A binder for this site on the CoA-binding domain-containing protein from Halanaerobiales faces a chemically mixed surface. Arginines and lysines lie among acidic groups, loop backbone and a few nonpolar side chains, so covering the site means displacing water from polar groups that then need new partners. All structures and changes in binding described here come from computation, not experiment.

Target sequence: MDLKEKTMNLKNWAVVGATDKEDRMGYKIVERLKENGYNVFPVHPKLKEVAGLQCYADLSQIEAKIDVVDIVVNPQIGIKVMETIQKEGIKYAWLQPGTRSDEIRDYAAENDIELVENCIYASLGA

Starting minibinder, 90 residues: NEIERIIREDKEEFKEIFIGGGYRSRKRRREDAIAYFSQIVRYQILPGLGYDDDDDDLSFEELLKKIKKNLKNYSKVFQKFYKSFLKVIQ

Predicted structure:
């Protein structure tokens, strides 16, 4: 079972870069994950709610055990998210289009974080 | 260089947006194309966008105006990508 398929079977997903702007991927991803039966934990530094779900200011504030982090922020912020992923002991991350960089790839390899460079929104349907 | 890599590597996962065979409606295809393009442009093309909340305040229409104004200054790969995107959302 490949890494994409394996991670899609895991239920606790944090979305870093979630937003209440309905025309952005960060909203559409939260909505589609929710619609597909995932336990979704939106993360945004200022928002309190996204798509009807409680929003967390930081990944570290989520009490549930997170299986997968979906990264929907620019790479300069994303490298800092990778550091938090490592500290929390999270093993899997997805990198949405536009969020990818060699720095993030190198960090993941050095810290045993398995990356899926794919869009979860596209993968769950059209 | 990095934008060329992004466009080439991401193309396969979003080929349904640009080919059209996988969508049940034009509305959904258009909405997804807008979200996908916006994310690429805000994070990789326009300096400063996506670094903090103030940079994310640009509407999609304002984003397109900035791209159109400077289109000739971007790489040929990006210009071709932009034209393909416009065909999808028309």
């Amino acid at each position: 079972m490949d890494l994409k398929e394996k991670t899609m079977n895991l239920k606790n997903w944090a979305v870093v870069g979630a937003t209440d702007k309905e025309d952005r991927m960060g909203y559409k991803i939260v909505e589609r994950l929710k619609e597909n039966g995932y336990n979704v934990f939106p993360v945004h530094p200022k928002l309190k709610e996204v798509a009807g779900l409680q929003c967390y200011a930081d990944l570290s504030q989520i009490e549930a055990k997170i299986d997968v982090v979906d990264i929907v922020v620019n790479p300069q912020i994303g490298i800092k998210v990778m550091e938090t992923i490592q500290k929390e002991g999270i093993k899997y991350a997805w990198l949405q289009p536009g969020t990818r960089s060699d720095e993030i790839r190198d960090y993941a390899a050095e810290n045993d974080i398995e990356l899926v460079e794919n869009c979860i929104y596209a993968s769950l349907g059209a | 260089n990095e934008i060329e890599r992004i466009i080439r590597e991401d193309k396969e996962e979003f080929k349904e947006i640009f080919i059209g065979g996988g969508y049940r409606s034009r509305k959904r295809r258009r909405e997804d194309a807008i979200a996908y393009f916006s994310q690429i442009v805000r994070y990789q093309i326009l300096p400063g966008l996506g670094y903090d909340d103030d940079d994310d305040d640009l509407s999609f229409e304002e984003l397109l105006k900035k791209i159109k104004k400077n289109l000739k200054n971007y790489s040929k790969v990006f210009q071709k990508f932009y034209k393909s995107f416009l065909k999808v959302i028309q």

Each trial modifies the best design so far, called the reference.

## Trial 1: Tyr36 and Asp56

With serine in place of Tyr36 and valine in place of Asp56, the model predicts impaired binding. In helix 2, serine gives up the ring's packing against target Pro97 and only grazes target Met25. Loop position 56 loses its backbone hydrogen bond to target Arg24. Either loss could be responsible, and neither substitution is kept.

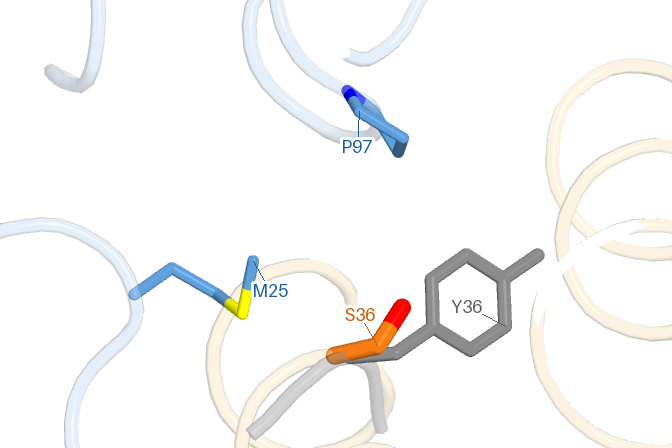
Serine (orange) in place of binder Tyr36 (gray), with target Met25 and Pro97 in blue. The close-ups each come from a single predicted structure, whose polar contacts are dashed; the text goes by what most predictions agree on, which may be fewer bonds.

## Trial 2: Arg42

Tyrosine in place of Arg42 gives essentially no change in predicted binding. This helix 2 position still rests against target Arg24, and a hydrogen bond replaces the like-charge pairing. However, the binder shifts and its Glu13 leaves target Arg100 for target Lys4, which may offset the benefit. The reference stands.

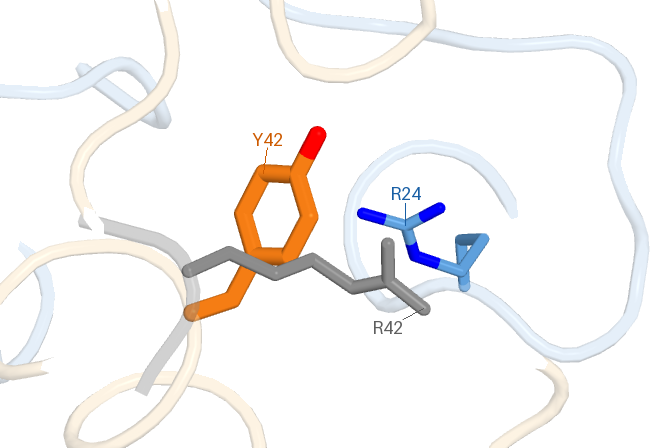
Tyrosine in place of binder Arg42, with target Arg24.

## Trial 3: Glu2

Once tyrosine is introduced in place of Glu2, the modelled interaction weakens. The helix 1 glutamate brushes target Arg100 and Ser101, whereas tyrosine finds no lasting partner and the binder moves. An acid may help near this basic region even with little direct contact, and Glu2 stays.

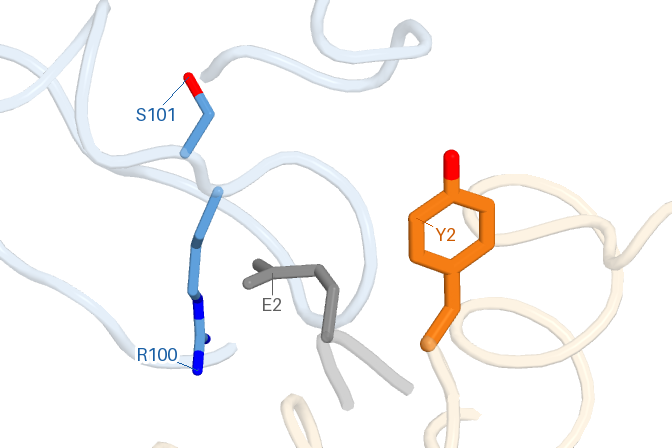
Tyrosine in place of binder Glu2, with target Arg100 and Ser101.

## Trial 4: Asp32

The predicted effect of methionine in place of Asp32, judged against the reference, is a reduction in binding. From helix 2, aspartate forms a salt bridge with target Lys28 and both hydrogen bonds and packs with target Tyr121. Methionine lies against target Ala122 instead, apparently too little compensation, and is dropped.

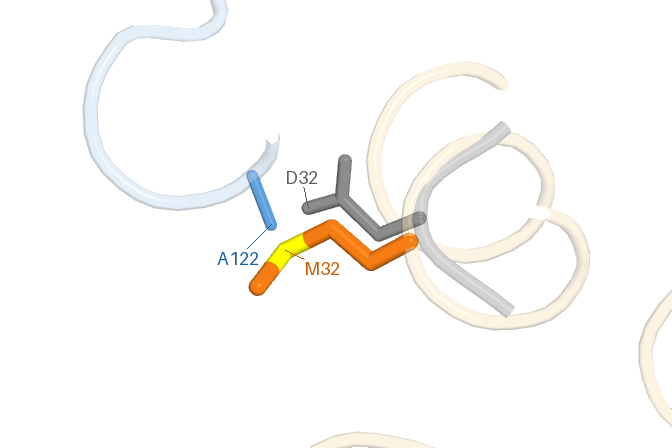
Methionine in place of binder Asp32, with target Ala122 and the earlier binder overlaid on the new pose.

## Trial 5: Glu13 and Glu31

Arginine in place of Glu13 and tyrosine in place of Glu31 together shift predicted binding very unfavorably. Glu13, in helix 1, pairs with target Arg100, touches Asn118 and hydrogen bonds to the Cys119 backbone, while Glu31, in helix 2, only skims target Lys28. Repulsion from Arg100 is plausible, but the variant cannot be placed reliably and neither substitution is isolated. Both are discarded.

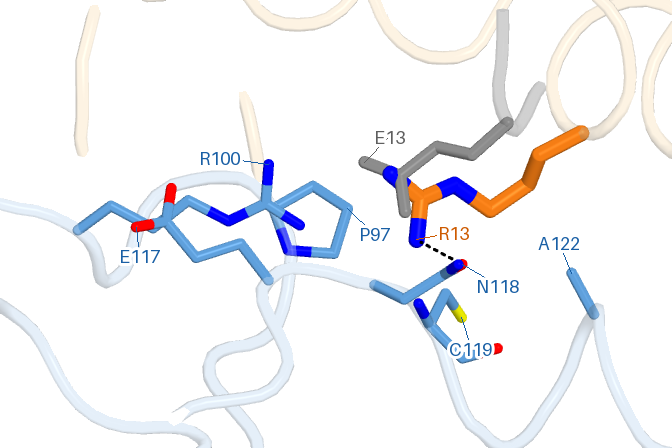
Arginine in place of binder Glu13, with target Arg100, Asn118 and Cys119.

## Trial 6: Glu13

For threonine in place of Glu13, the model returns roughly unaltered binding. The shorter side chain trades the contacts with target Arg100, Asn118 and Cys119 for packing against target Ala122. The salt bridge thus seems replaceable in this design, although the reference keeps glutamate.

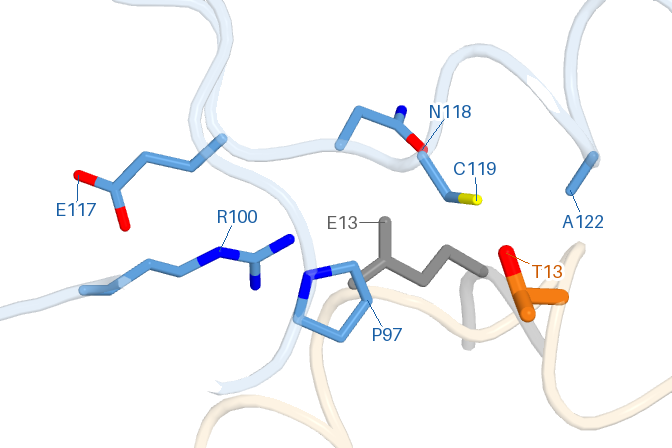
Threonine in place of binder Glu13, with target Arg100, Asn118, Cys119 and Ala122.

## Trial 7: Gln39

Tyrosine in place of Gln39 yields a far worse predicted binder. The helix 2 glutamine lies against target Met25 and hydrogen bonds to the backbone of target Pro97. No dependable arrangement emerges for the variant, so it is only an inference that a rigid ring cannot fit where the slender amide does. Gln39 is retained.

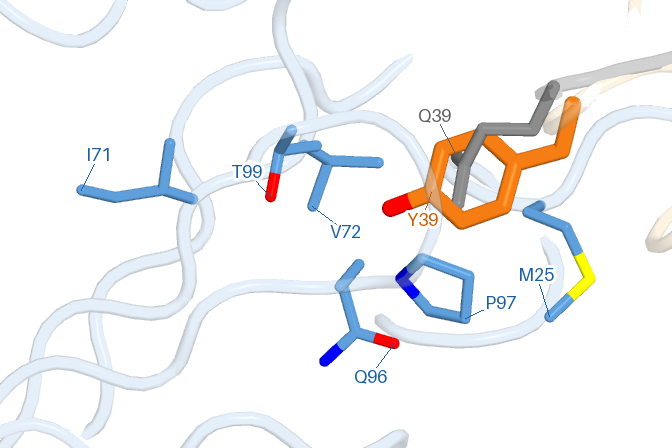
Tyrosine in place of binder Gln39, with target Met25, Val72, Gln96 and Pro97.

## Trial 8: Asp10

With leucine in place of Asp10, the computed interaction persists at about the same strength. This helix 1 position exchanges a salt bridge with target Arg100 for nonpolar contact with target Pro97. Binder Glu9 takes over the pairing with Arg100, which may explain the even trade. The reference is unchanged.

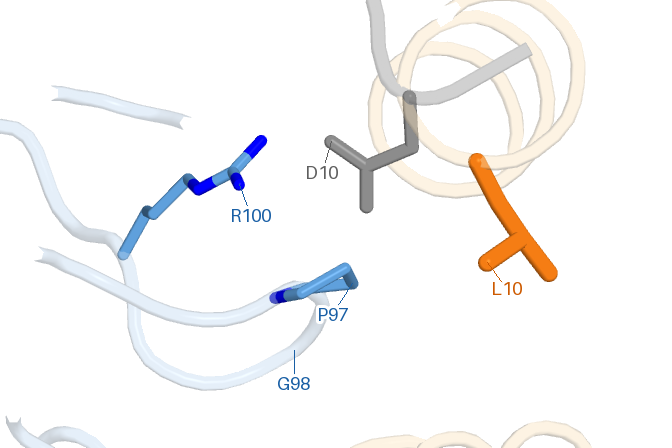
Leucine in place of binder Asp10, with target Pro97, Gly98 and Arg100.

## Trial 9: Gln44

The effect of valine in place of Gln44 is a reduction in predicted binding. Glutamine reaches from helix 2 to pack against target Gly98 and hydrogen bond to its backbone. Valine, short and nonpolar, hardly reaches that residue, and the binder shifts. The missing amide is a likely cause, and glutamine stays.

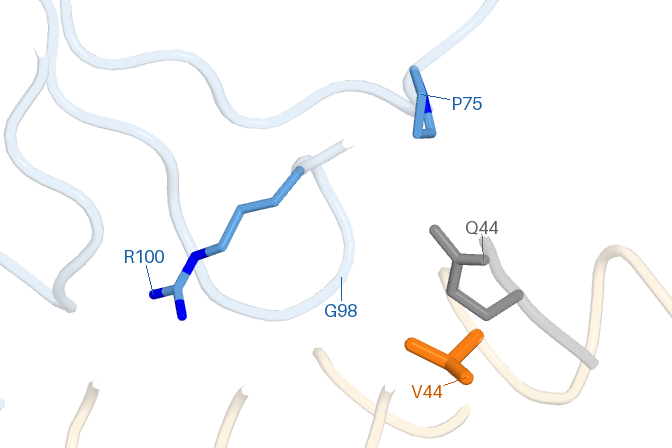
Valine in place of binder Gln44, with target Pro75, Gly98 and Arg100.

## Trial 10: Ile6

Leucine in place of Ile6 favorably shifts predicted binding and is carried forward. The local contacts do not explain why: isoleucine, in helix 1, grazes target Gly98, and leucine merely grazes target Arg100.

The binder does settle differently. Its Arg28 gains hydrogen bonds to the backbone of target Ala122 and Leu124. Its Asp32 loses the salt bridge to target Lys28 and the hydrogen bond to target Tyr121, and comes to rest against Ala122.

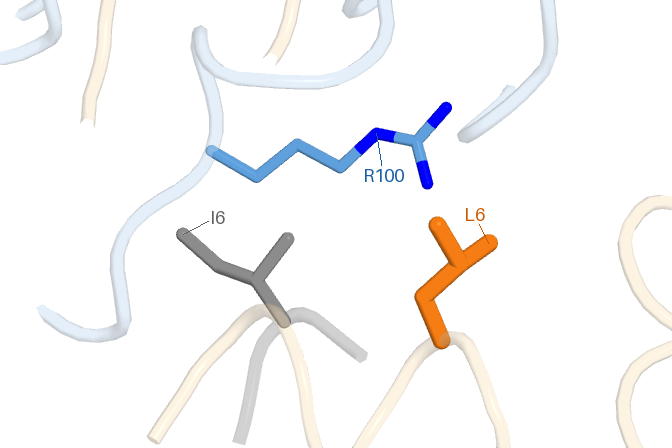
Leucine in place of binder Ile6, with target Arg100 and the earlier binder overlaid on the new pose.

## Trial 11: Asp32

For leucine in place of Asp32, the model predicts improved binding, and this design becomes the reference. Aspartate now only touches target Ala122, whereas leucine covers both that residue and target Tyr121. Binder Gln39 and Tyr43 also recover hydrogen bonds to the target backbone.

Methionine, also nonpolar, fares worse in trial 4, but there it displaces an aspartate that still has polar partners. The changed setting, leucine's branched shape or both may account for the difference.

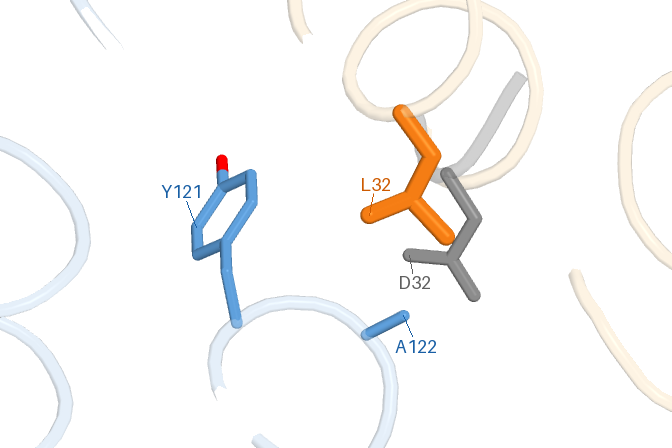
Leucine in place of binder Asp32, with target Tyr121 and Ala122.

## Trial 12: Arg42

Methionine in place of Arg42 makes a worse predicted binder and is not kept. It preserves packing against target Arg24 and removes the like charge, but binder Glu13 loses hold of target Arg100 and Asn118. Since tyrosine is tolerated in trial 2, this position may prefer a side chain with a polar end.

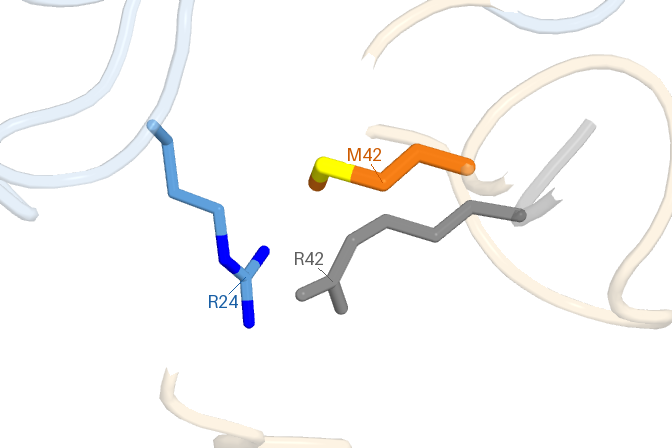
Methionine in place of binder Arg42, with target Arg24.

## Trial 13: Binder Arg24

Once threonine stands in place of the binder's own Arg24, the predicted interaction weakens. This loop arginine hydrogen bonds to the backbone of target Ala122, while threonine, probably too short, makes no persistent contact. The salt bridge between binder Glu13 and target Arg100 also disappears. Arginine remains.

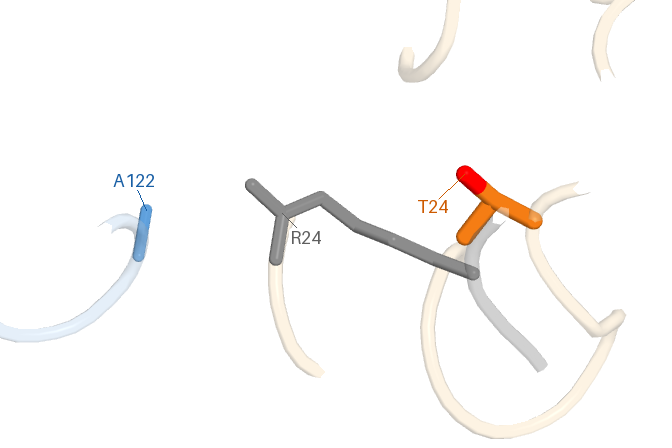
Threonine in place of binder Arg24, with target Ala122.

## Trial 14: Ala35 and Tyr43

The joint effect of tryptophan in place of Ala35 and histidine in place of Tyr43, both in helix 2, is a reduction in computed binding. Tryptophan keeps alanine's contact with target Tyr121 and spreads over target Asp23, Arg24, Met25 and Lys28. Histidine preserves the hydrogen bond to the target Val72 backbone but loses packing against target Val73 and Thr99. Crowding at one position or poorer coverage at the other could be responsible, and both are dropped.

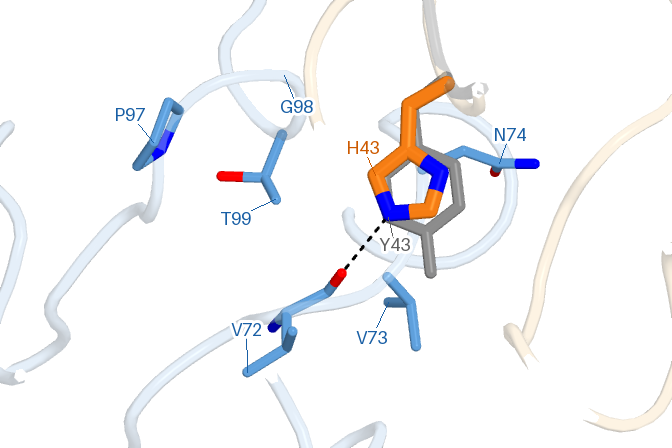
Histidine in place of binder Tyr43, with target Val72, Val73, Asn74, Gly98 and Thr99.

## Trial 15: Glu2 and Arg28

Lysine in place of Glu2 and aspartate in place of Arg28 move predicted binding sharply downward. In the reference, Glu2 lies against target Arg100 and pairs with target Arg105, while Arg28, in helix 2, hydrogen bonds to the backbone of target Tyr121 and Leu124. Neither replacement holds a stable contact. The two charge reversals cannot be separated here, and neither is retained.

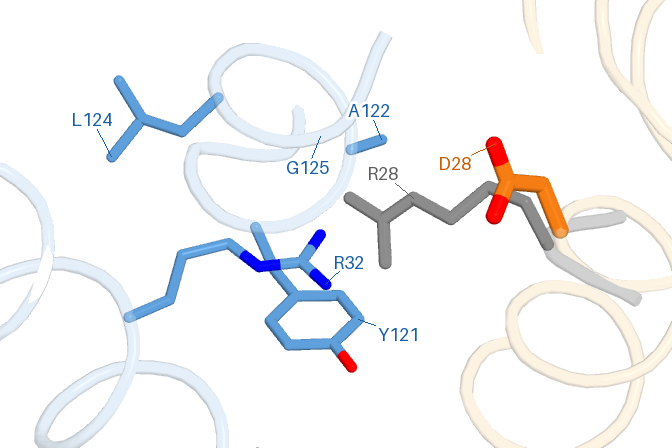
Aspartate in place of binder Arg28, with target Arg32, Tyr121 and Leu124.

## Trial 16: Glu13

With glutamine in place of Glu13, the model indicates impaired binding, so the reference stands. The amide hydrogen bonds to target Asn118 but forfeits the salt bridge to target Arg100 and the bond to the Cys119 backbone. Unlike threonine in the earlier design, it gains no packing against target Ala122, which may leave those losses uncompensated.

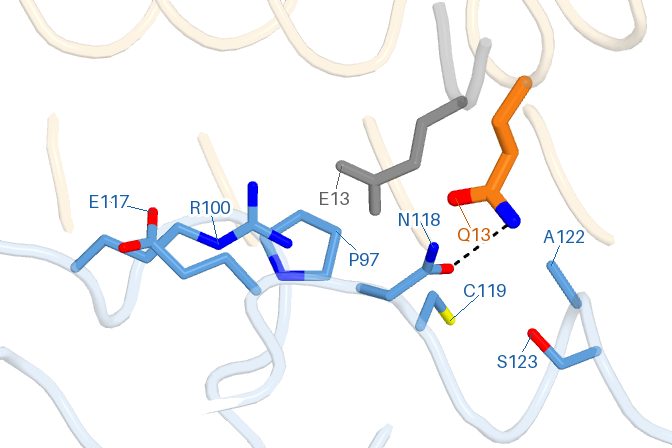
Glutamine in place of binder Glu13, with target Arg100, Asn118 and Cys119.

## Trial 17: Arg28

Glutamate in place of Arg28 brings no appreciable change in predicted binding and is not adopted. The hydrogen bonds to the target backbone vanish, but so does the like charge beside target Arg32, and binder Glu31 engages target Tyr121. Tolerance of an acid here suggests that Lys2 contributes to the loss in trial 15, although aspartate and glutamate need not behave alike.

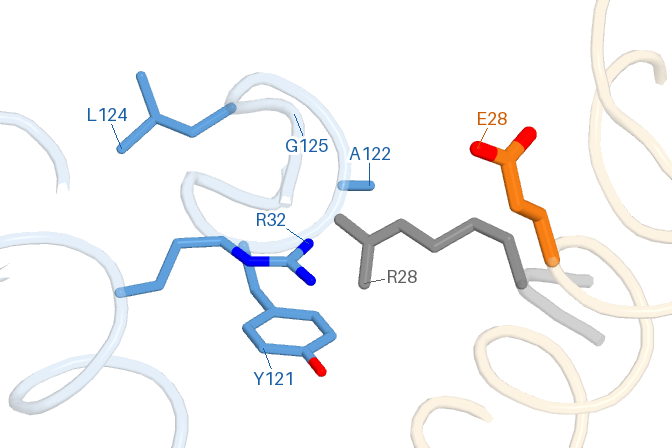
Glutamate in place of binder Arg28, with target Arg32, Tyr121 and Leu124.

## Trial 18: Asp10 and Glu13

Once glutamate in place of Asp10 and glutamine in place of Glu13 are introduced, the modelled interaction strengthens, and both are kept. Asp10 has no stable partner in the reference. The longer glutamate forms a salt bridge with target Arg100, packs against it and target Pro97, and hydrogen bonds to the target Gly98 backbone. Gln13 hydrogen bonds to Arg100 and the backbone of target Glu117 while resting on target Asn118.

Because Gln13 alone lowers predicted binding, the gain appears to depend on Glu10, which may take over the charge pairing and leave position 13 free to act as a neutral partner.

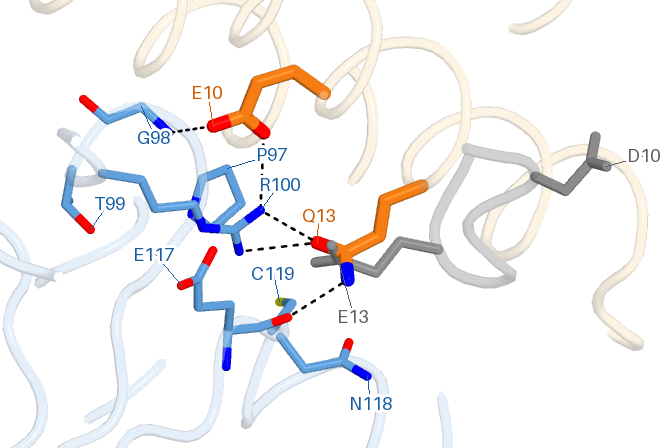
Glutamate in place of binder Asp10 and glutamine in place of binder Glu13, with target Pro97, Gly98, Arg100, Glu117 and Asn118.

## The best design

The design from trial 18 is the best overall and is predicted to bind far better than the starting minibinder. It carries leucine in place of Ile6, glutamate in place of Asp10, glutamine in place of Glu13 and leucine in place of Asp32.

Final sequence: NEIERLIREEKEQFKEIFIGGGYRSRKRRRELAIAYFSQIVRYQILPGLGYDDDDDDLSFEELLKKIKKNLKNYSKVFQKFYKSFLKVIQ

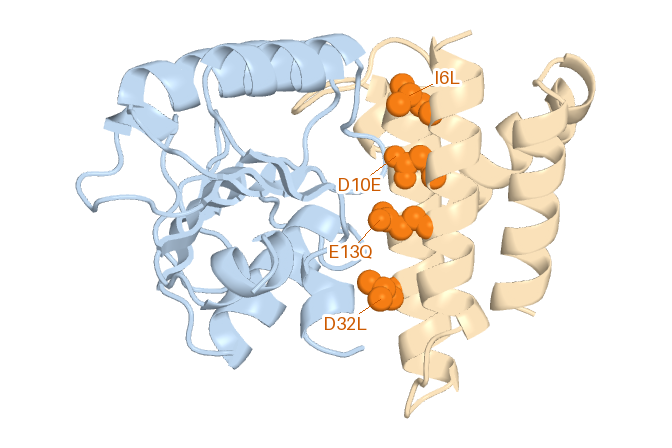
The whole final complex, with the target pale blue, the binder pale orange and the side chains that differ from the start as orange spheres.

## What the target wants from a binder

Along binder helix 1, the predictions favor an acid that reaches target Arg100, best supplied here by Glu10 alongside a hydrogen-bonding Gln13. They also favor glutamate at position 2 and leucine at position 6, the latter perhaps through its effect on how the binder sits.

Along helix 2, they favor Leu32 against target Met25 and Tyr121, and amides at positions 39 and 44 to bond with the backbone around target Pro97 and Gly98. Binder Tyr36 and Tyr43 provide aromatic cover for that same loop, although neither is tested alone. Position 42 accepts arginine or tyrosine beside target Arg24, and position 28 tolerates glutamate. In the binder's loop, arginine is preferred to threonine at position 24.

The predictions disfavor tyrosine at binder positions 2 and 39, valine at 44, methionine at 42, and glutamine at 13 without Glu10. Methionine at 32 is also disfavored where it displaces a well-paired aspartate. More broadly, they favor adding nonpolar contact where a polar side chain has no polar partner, while preserving the groups that satisfy the backbone of the target's central loop.